A lone tryptophan sat in a loop of the target, an AbrB/MazE/SpoVT family DNA-binding domain-containing protein from Euryarchaeota, followed by a methionine, a serine and two lysines. Across this loop lay the two helices of a 73-residue minibinder.

Target sequence: MEKQLKVRKNSTVEDGAVRLSTKLLEELGISAGDMIEVVNSHISKKMRVEELDWMSKKEIELNENEIKNLETKEKAYLTIRL

Starting binder: QLRALRRRLLQMRNYYREFRNDVREERERQQQQQGQQQGQQQQQQQQQRDDDEDERTIAQAIRRQEARVRAAQ

This is the structural model for those sequences.
């Protein structure tokens, strides 16, 4: 199962993690702490899920380091794979 | 701690403002692409419903945080 999400930079997200909405986690059947695959073009990385109950379900938050590691940018799209 | 609660409320309000701006910008782009996307009306309606749901969720969270701040004063 794949989902495309819009990147939002947030320095409070830990290295190795992505932040997703509670509603999205419920739709996908995953929980905080789970590992998921995050993909940009030919780059993929397994990342830990952080939960936030008040963010948009169409967004994925990650810190600047992970944005650089995935070679992406704010408002671009990433894919998550379960 | 009242200071931490207020800081979080400010962060949530900033996020809400940016969310509203992003939705507005996306709708403006779609309007400028008017005739080229005539076959995608169902996808646009679903996206609007998702945006409306997200807006309600964010707004309700802000109201709950405001109440937490008031209770801590």
């Amino acid at each position: 199962m794949e989902k495309q999400l819009k990147v939002r930079k947030n320095s409070t997200v830990e290295d190795g993690a992505v932040r997703l909405s509670t509603k999205l986690l419920e739709e996908l059947g995953i929980s905080a702490g789970d590992m998921i695959e995050v993909v940009n073009s030919h780059i993929s990385k397994k990342m830990r899920v952080e939960e936030l109950d008040w963010m948009s379900k169409k967004e994925i938050e990650l810190n600047e380091n992970e944005i650089k590691n995935l070679e992406t940018k704010e408002k671009a799209y990433l894919t998550i794979r379960l | 701690q009242l200071r931490a609660l207020r800081r979080r409320l400010l962060q949530m309000r900033n996020y809400y403002r940016e969310f509203r701006n992003d939705v507005r910008e996306e709708r403006e782009r779609q309007q400028q692409q008017q005739g080229q996307q005539q076959g995608q009306q169902q996808q646009q309606q679903q996206q609007q419903r998702d945006d409306d749901e997200d807006e309600r969720t964010i707004a309700q969270a802000i109201r709950r945080q405001e109440a937490r701040v008031r209770a801590a004063q």

The binder's first helix met the target around Trp54 and Arg8, while its second presented acidic side chains to the target's Lys23, Lys57 and Lys58. Each design was compared with the incumbent, the best design up to that point. All structures and binding outcomes were computed, and none was measured.

## Design 1: Arg8

Tyrosine went in place of the binder's Arg8, a first-helix residue that grazed the target's Leu52 and Trp54. With this replacement, the modelled complex seemed more loosely bound. No reliable pose emerged, but a rigid ring may have been hard to accommodate beside Trp54.

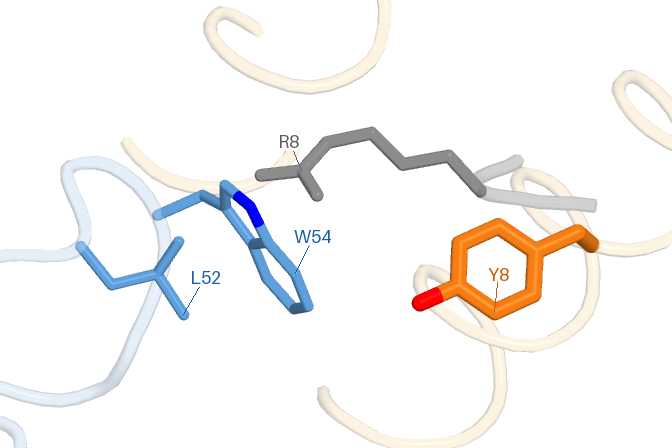
Tyrosine (orange) in place of binder Arg8 (gray), overlaid on the incumbent's pose, with target Leu52 and Trp54 (blue). Throughout, dashed lines are the polar contacts of just the one model drawn; some don't hold up in repeat predictions, and the text doesn't count them.

## Design 2: Glu53 and Arg64

The binder's second helix received proline in place of Glu53, which formed salt bridges with target Lys23 and Lys57, and methionine in place of Arg64, which had no lasting contact. The predicted effect on binding was a reduction. The pose was uncertain. Proline removes the charge and tends to disrupt helices, a plausible cause that was not tested alone.

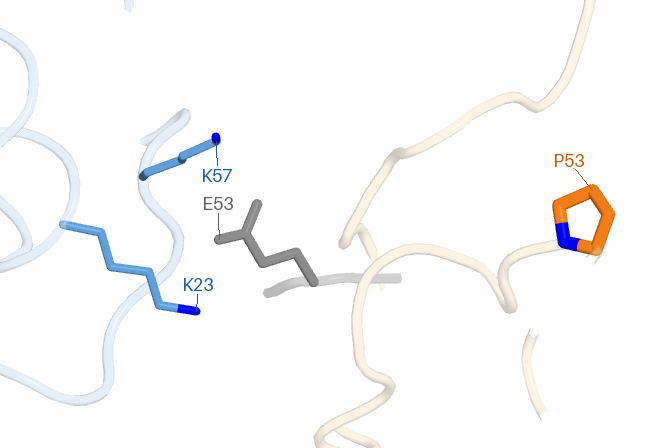
Proline in place of binder Glu53, overlaid on the incumbent's pose, with target Lys23 and Lys57.

## Design 3: Glu53 and Ile58

Tryptophan in place of the binder's lysine-paired Glu53 came with lysine in place of Ile58, which brushed target Trp54 and Ser56. The variant's predicted affinity decreased. Its contacts could not be assigned, but losing an acid and adding a base probably suited this lysine-rich surface poorly.

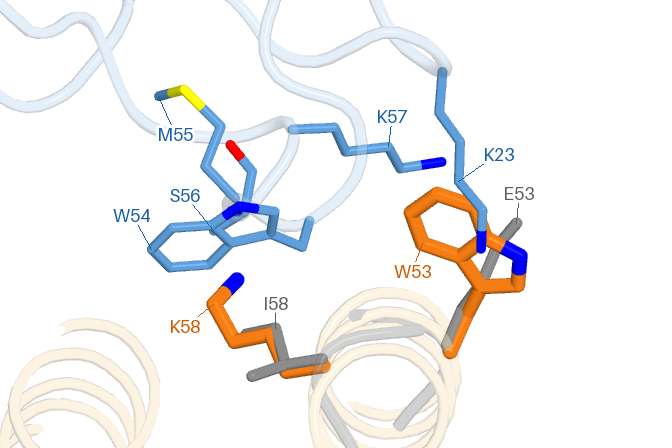
Tryptophan and lysine in place of binder Glu53 and Ile58, overlaid on the incumbent's pose, with target Lys23 and Trp54 through Lys57.

## Design 4: Arg64

Phenylalanine was tried in place of the binder's Arg64, which had no steady partner on the target. By the prediction, this was a non-event for binding. The ring found no partner either, suggesting that the position lay outside the interface.

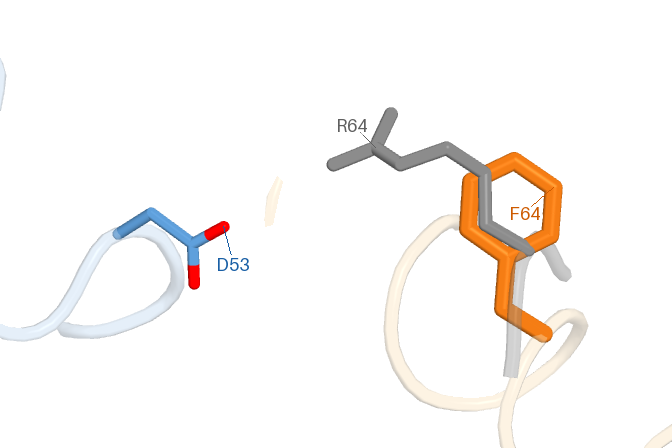
Phenylalanine in place of binder Arg64, with target Asp53.

## Design 5: Glu18

Arginine in place of the binder's Glu18 reversed a first-helix charge that had paired with the target's Arg8. The replacement had a neutral influence on computed binding and was not kept. The new arginine rested against target Arg8 despite their like charges, while binder Gln47 gained a backbone hydrogen bond to target Lys58 and binder Asp50 packed against that lysine. These contacts may have offset the lost salt bridge.

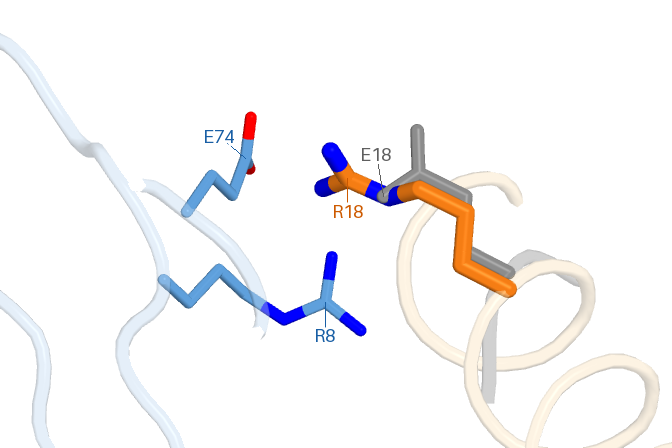
Arginine in place of binder Glu18, with target Arg8 and Glu74.

## Design 6: Gln47 and Ile58

The binder's second helix took tryptophan in place of Gln47, which skimmed target Lys58, and methionine in place of Ile58, at the fringe of target Trp54 and Ser56. The modelled complex seemed about as tightly bound, and the incumbent stayed. Tryptophan still scarcely reached Lys58. Methionine settled against target Met55 and Ser56, but binder Thr57 lost its hydrogen bond and packing with target Lys23, perhaps an even trade.

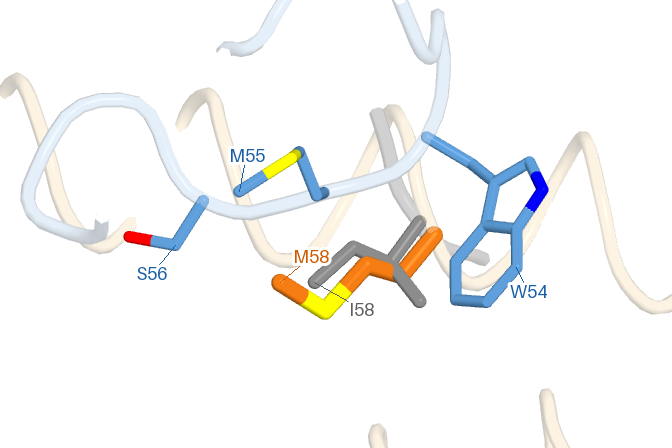
Methionine in place of binder Ile58, with target Trp54, Met55 and Ser56.

## Design 7: Glu26 and Asp54

Glutamine went in place of both Glu26 and Asp54 of the binder. Glu26 had only glancing contact with target Lys6 and Lys58, whereas Asp54 lay against target Ser56 and hydrogen-bonded to it and to the backbone of Lys57. Judged against the incumbent, the computed effect was weaker binding. No dependable pose resulted. Disturbance of the aspartate's hydrogen bonds seemed the likelier cause, though both replacements removed negative charge.

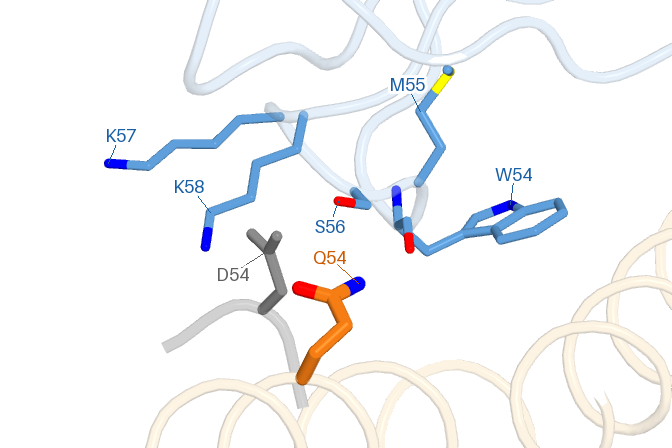
Glutamine in place of binder Asp54, with target Trp54 through Lys58.

## Design 8: Leu10 and Gln47

Alanine in place of the binder's Leu10, which had no steady contact, accompanied serine in place of Gln47, at the edge of target Lys58. Predicted affinity increased, and this design became the incumbent. Ala10 remained out of contact, while Ser47 hydrogen-bonded to Lys58, including through backbone. The short polar side chain probably helped, although a contribution from alanine could not be excluded.

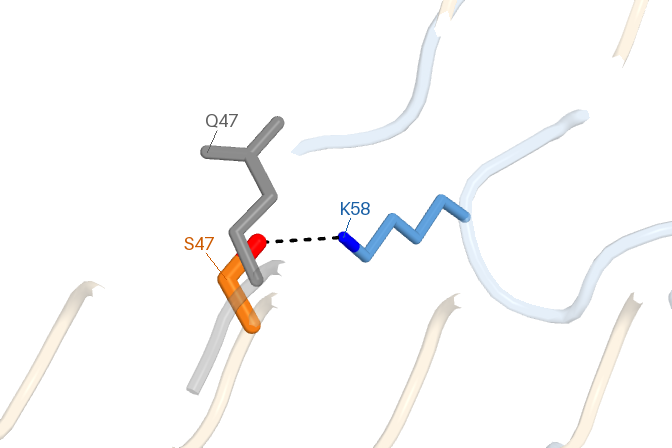
Serine in place of binder Gln47, with target Lys58.

## Design 9: Tyr15

Leucine was put in place of the binder's Tyr15. This first-helix ring nestled against target Arg8, Trp54, Met55 and Glu59, with hydrogen bonds to Glu59 and the Ser56 backbone. As modelled, the replacement was a large loss for binding. The variant had no trustworthy pose, presumably because leucine supplied neither the broad aromatic face nor the hydroxyl.

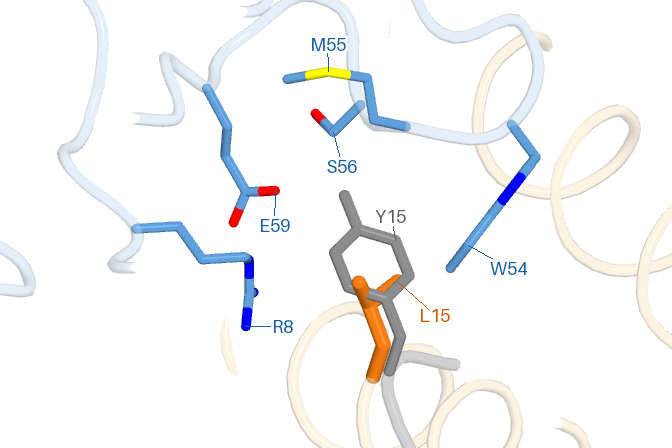
Leucine in place of binder Tyr15, with target Arg8, Trp54, Met55, Ser56 and Glu59.

## Design 10: Met12 and Asp54

The binder received isoleucine in place of Met12, which leaned on target Trp54, and asparagine in place of Asp54, the hydrogen-bonding partner of target Ser56 and Lys57. Together they disfavored predicted binding. The geometry was unresolved, and either could have been responsible: asparagine keeps aspartate's shape but not its charge, and branched isoleucine is less adaptable than methionine.

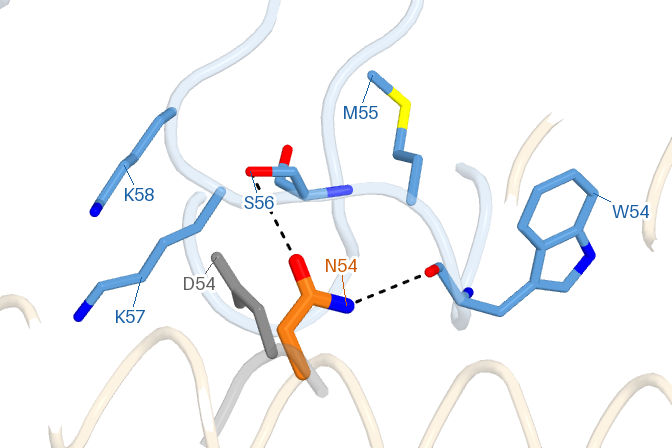
Asparagine in place of binder Asp54, with target Trp54 through Lys58.

## Design 11: Tyr15 and Ser47

Asparagine went in place of both the binder's Tyr15, seated against the tryptophan loop, and its Ser47, bonded to target Lys58. The modelled complex seemed far more loosely bound. No clear arrangement emerged. Losing the tyrosine could have sufficed, given the leucine result, so the effect at position 47 remained unknown.

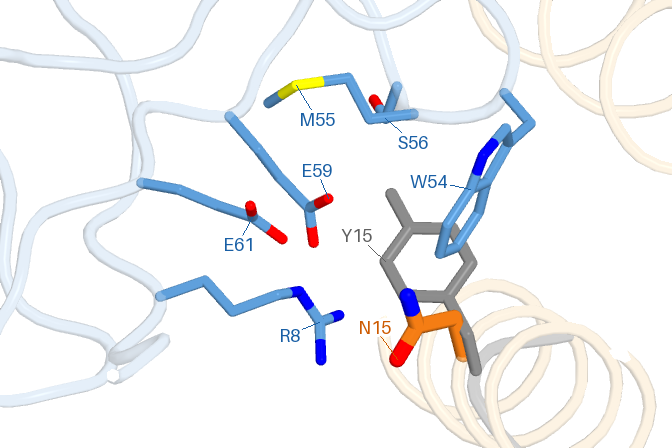
Asparagine in place of binder Tyr15, with target Arg8, Trp54 through Ser56, Glu59 and Glu61.

## Design 12: Asp51 and Glu53

Asparagine in place of the binder's Asp51, salt-bridged to target Lys58, was combined with aspartate in place of Glu53, which bridged to target Lys23 and Lys57. The predicted effect was neutral, and neither was retained. Asn51 hydrogen-bonded to Lys58, and the shorter acid kept Lys57 but lost Lys23. Compensation may have come from binder Glu26, newly salt-bridged to Lys58, and binder Asp54, now packed against Lys57.

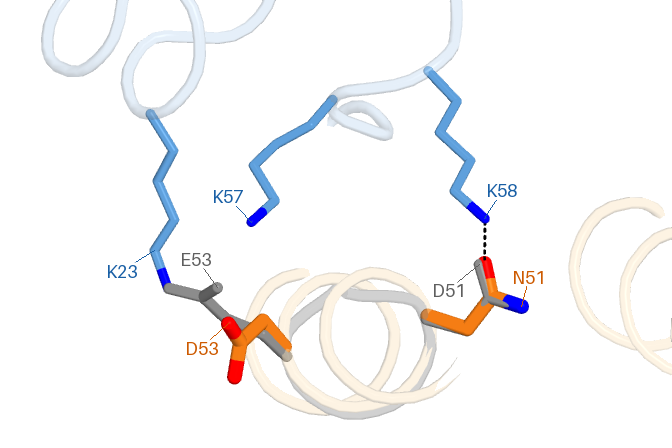
Asparagine and aspartate in place of binder Asp51 and Glu53, with target Lys23, Lys57 and Lys58.

## Design 13: Met12 and Asp51

The binder took glutamate in place of Met12, which touched target Trp54, and threonine in place of Asp51, the partner of target Lys58. Computed affinity decreased sharply, and the binder could not be placed reliably. Since position 51 had tolerated a neutral residue in the preceding design, suspicion fell mainly on putting a charge against the tryptophan.

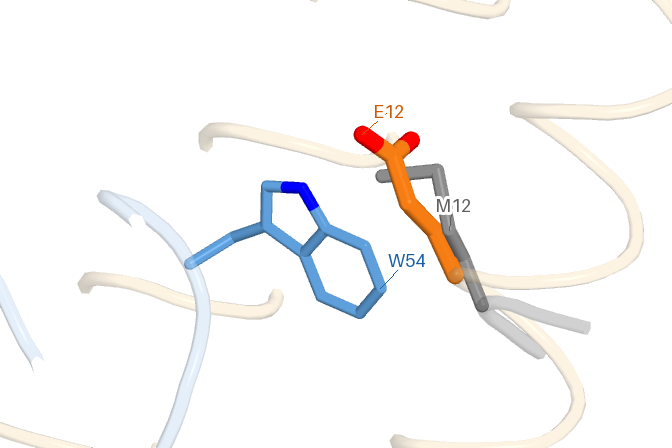
Glutamate in place of binder Met12, with target Trp54.

## Design 14: Ser47

Glutamate was introduced in place of the binder's Ser47, which hydrogen-bonded to target Lys58. In the prediction, this was a loss for binding. No pose was firm enough to explain it. An acid near a lysine might look attractive, but the longer side chain may have failed to reproduce serine's hydrogen-bond geometry.

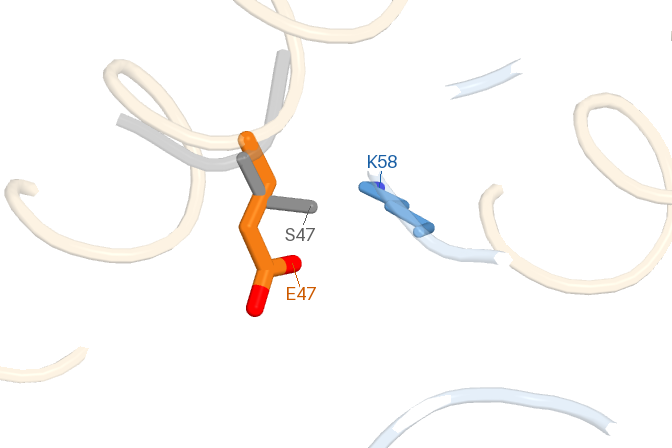
Glutamate in place of binder Ser47, with target Lys58.

## Design 15: Ala61

Isoleucine went in place of the binder's Ala61, a second-helix residue resting on target Trp54. The replacement favored predicted binding and was carried forward. Ile61 packed against both Asp53 and Trp54 of the target, and binder Ile58 now pressed on Trp54 too, though binder Glu53 lost its packing with target Lys23. Fuller nonpolar cover of the tryptophan was the likely benefit.

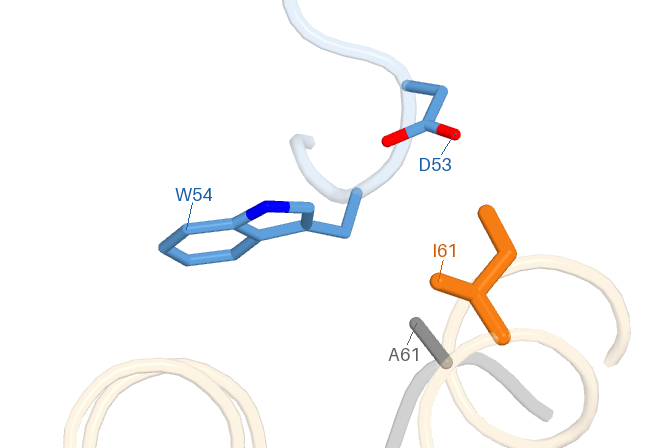
Isoleucine in place of binder Ala61, with target Asp53 and Trp54.

## Design 16: Arg8

Threonine was tried in place of the binder's Arg8, which lightly touched target Trp54. The modelled complex seemed more tightly bound, giving a new incumbent. Thr8 made no steady contact, and binder Glu53 no longer lay near the like-charged target Glu27. The contacts offered no direct explanation, though the contrast with tyrosine suggested that less bulk suited this position.

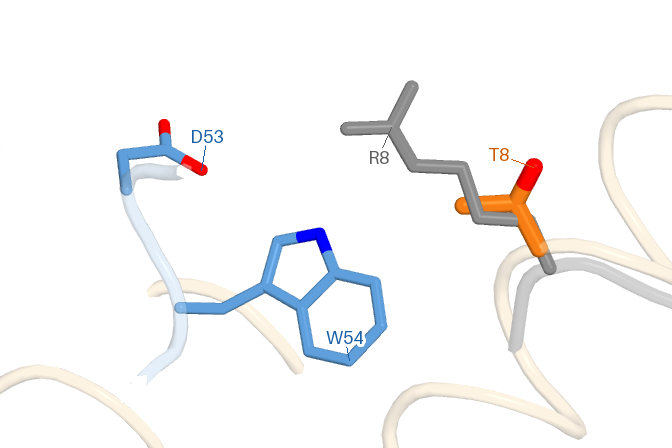
Threonine in place of binder Arg8, with target Asp53 and Trp54.

## Design 17: Asp54 and Ile58

Phenylalanine in place of the binder's Asp54, bonded to target Ser56 and Lys57, came with tyrosine in place of Ile58, packed against target Trp54. The computed effect on binding was a large reduction. The pose was indeterminate. Phenylalanine could not make the aspartate's hydrogen bonds, and either ring may have crowded the loop.

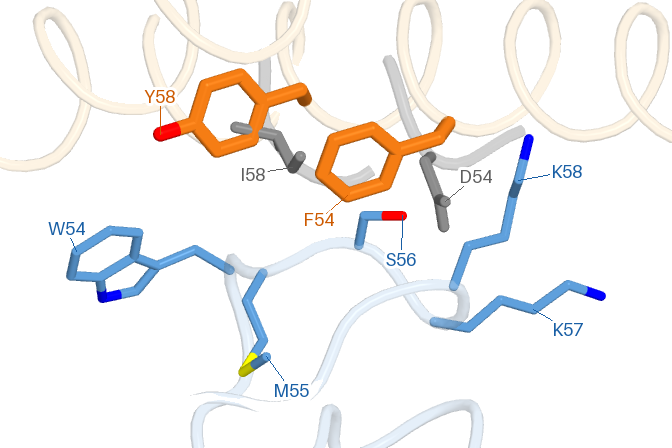
Phenylalanine and tyrosine in place of binder Asp54 and Ile58, with target Trp54 through Lys58.

## Design 18: Gln31 and Gln37

Alanine went in place of Gln31 in the binder's first helix, and glycine in place of Gln37 in its loop. Neither glutamine had a stable target contact. Predicted affinity increased, and both replacements were kept. The new residues were equally uninvolved, so contacts did not explain the gain. Alanine favors helices and glycine eases turns, which might have helped the binder's own fold.

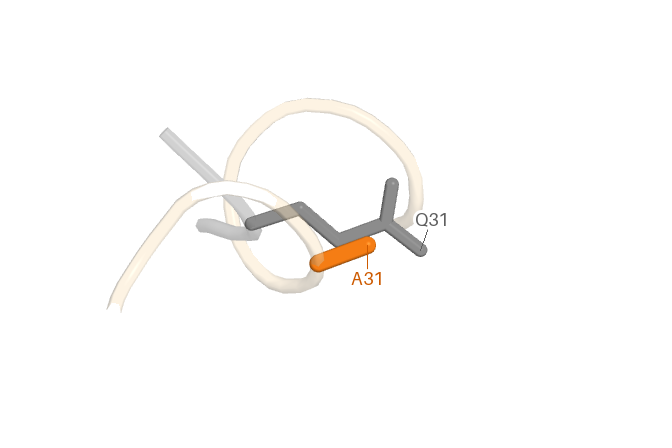
Alanine in place of binder Gln31, with no target residue near enough to be drawn.

## The final design and the site's preferences

The best design was the eighteenth, predicted to bind far better than the starting binder. It carried Thr8, Ala10, Ala31, Gly37, Ser47 and Ile61.

Final binder: QLRALRRTLAQMRNYYREFRNDVREERERQAQQQGQGQGQQQQQQQSQRDDDEDERTIAQIIRRQEARVRAAQ

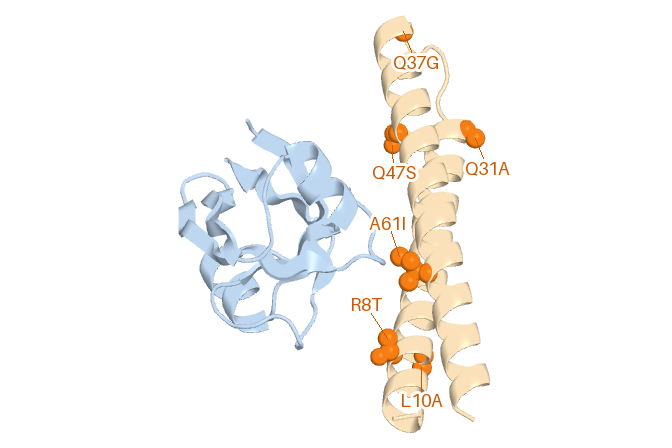
The final complex, with the target pale blue, the binder pale orange and side chains that differ from the start as orange spheres.

The predictions favored nonpolar side chains around the target's Trp54, supplied by binder Met12, Ile58 and Ile61, with isoleucine preferred to alanine at 61. They strongly favored keeping binder Tyr15, which combined aromatic packing with hydrogen bonds to target Ser56 and Glu59.

Along the rest of the loop, they favored short polar and acidic binder residues: Ser47 for target Lys58, and Asp54 for target Ser56 and the Lys57 backbone, although Asp54 was never replaced alone. Binder Asp50, Asp51 and Glu53 paired with the target's lysines, and Glu18 with its Arg8, but some of these salt bridges appeared exchangeable for other contacts.

The predictions argued against removing the ring at binder position 15, or placing tyrosine at 8 or glutamate at 47. On the less certain evidence of paired replacements, they also discouraged charge at 12 or 58, proline or tryptophan at 53, and aromatic bulk at 54 and 58.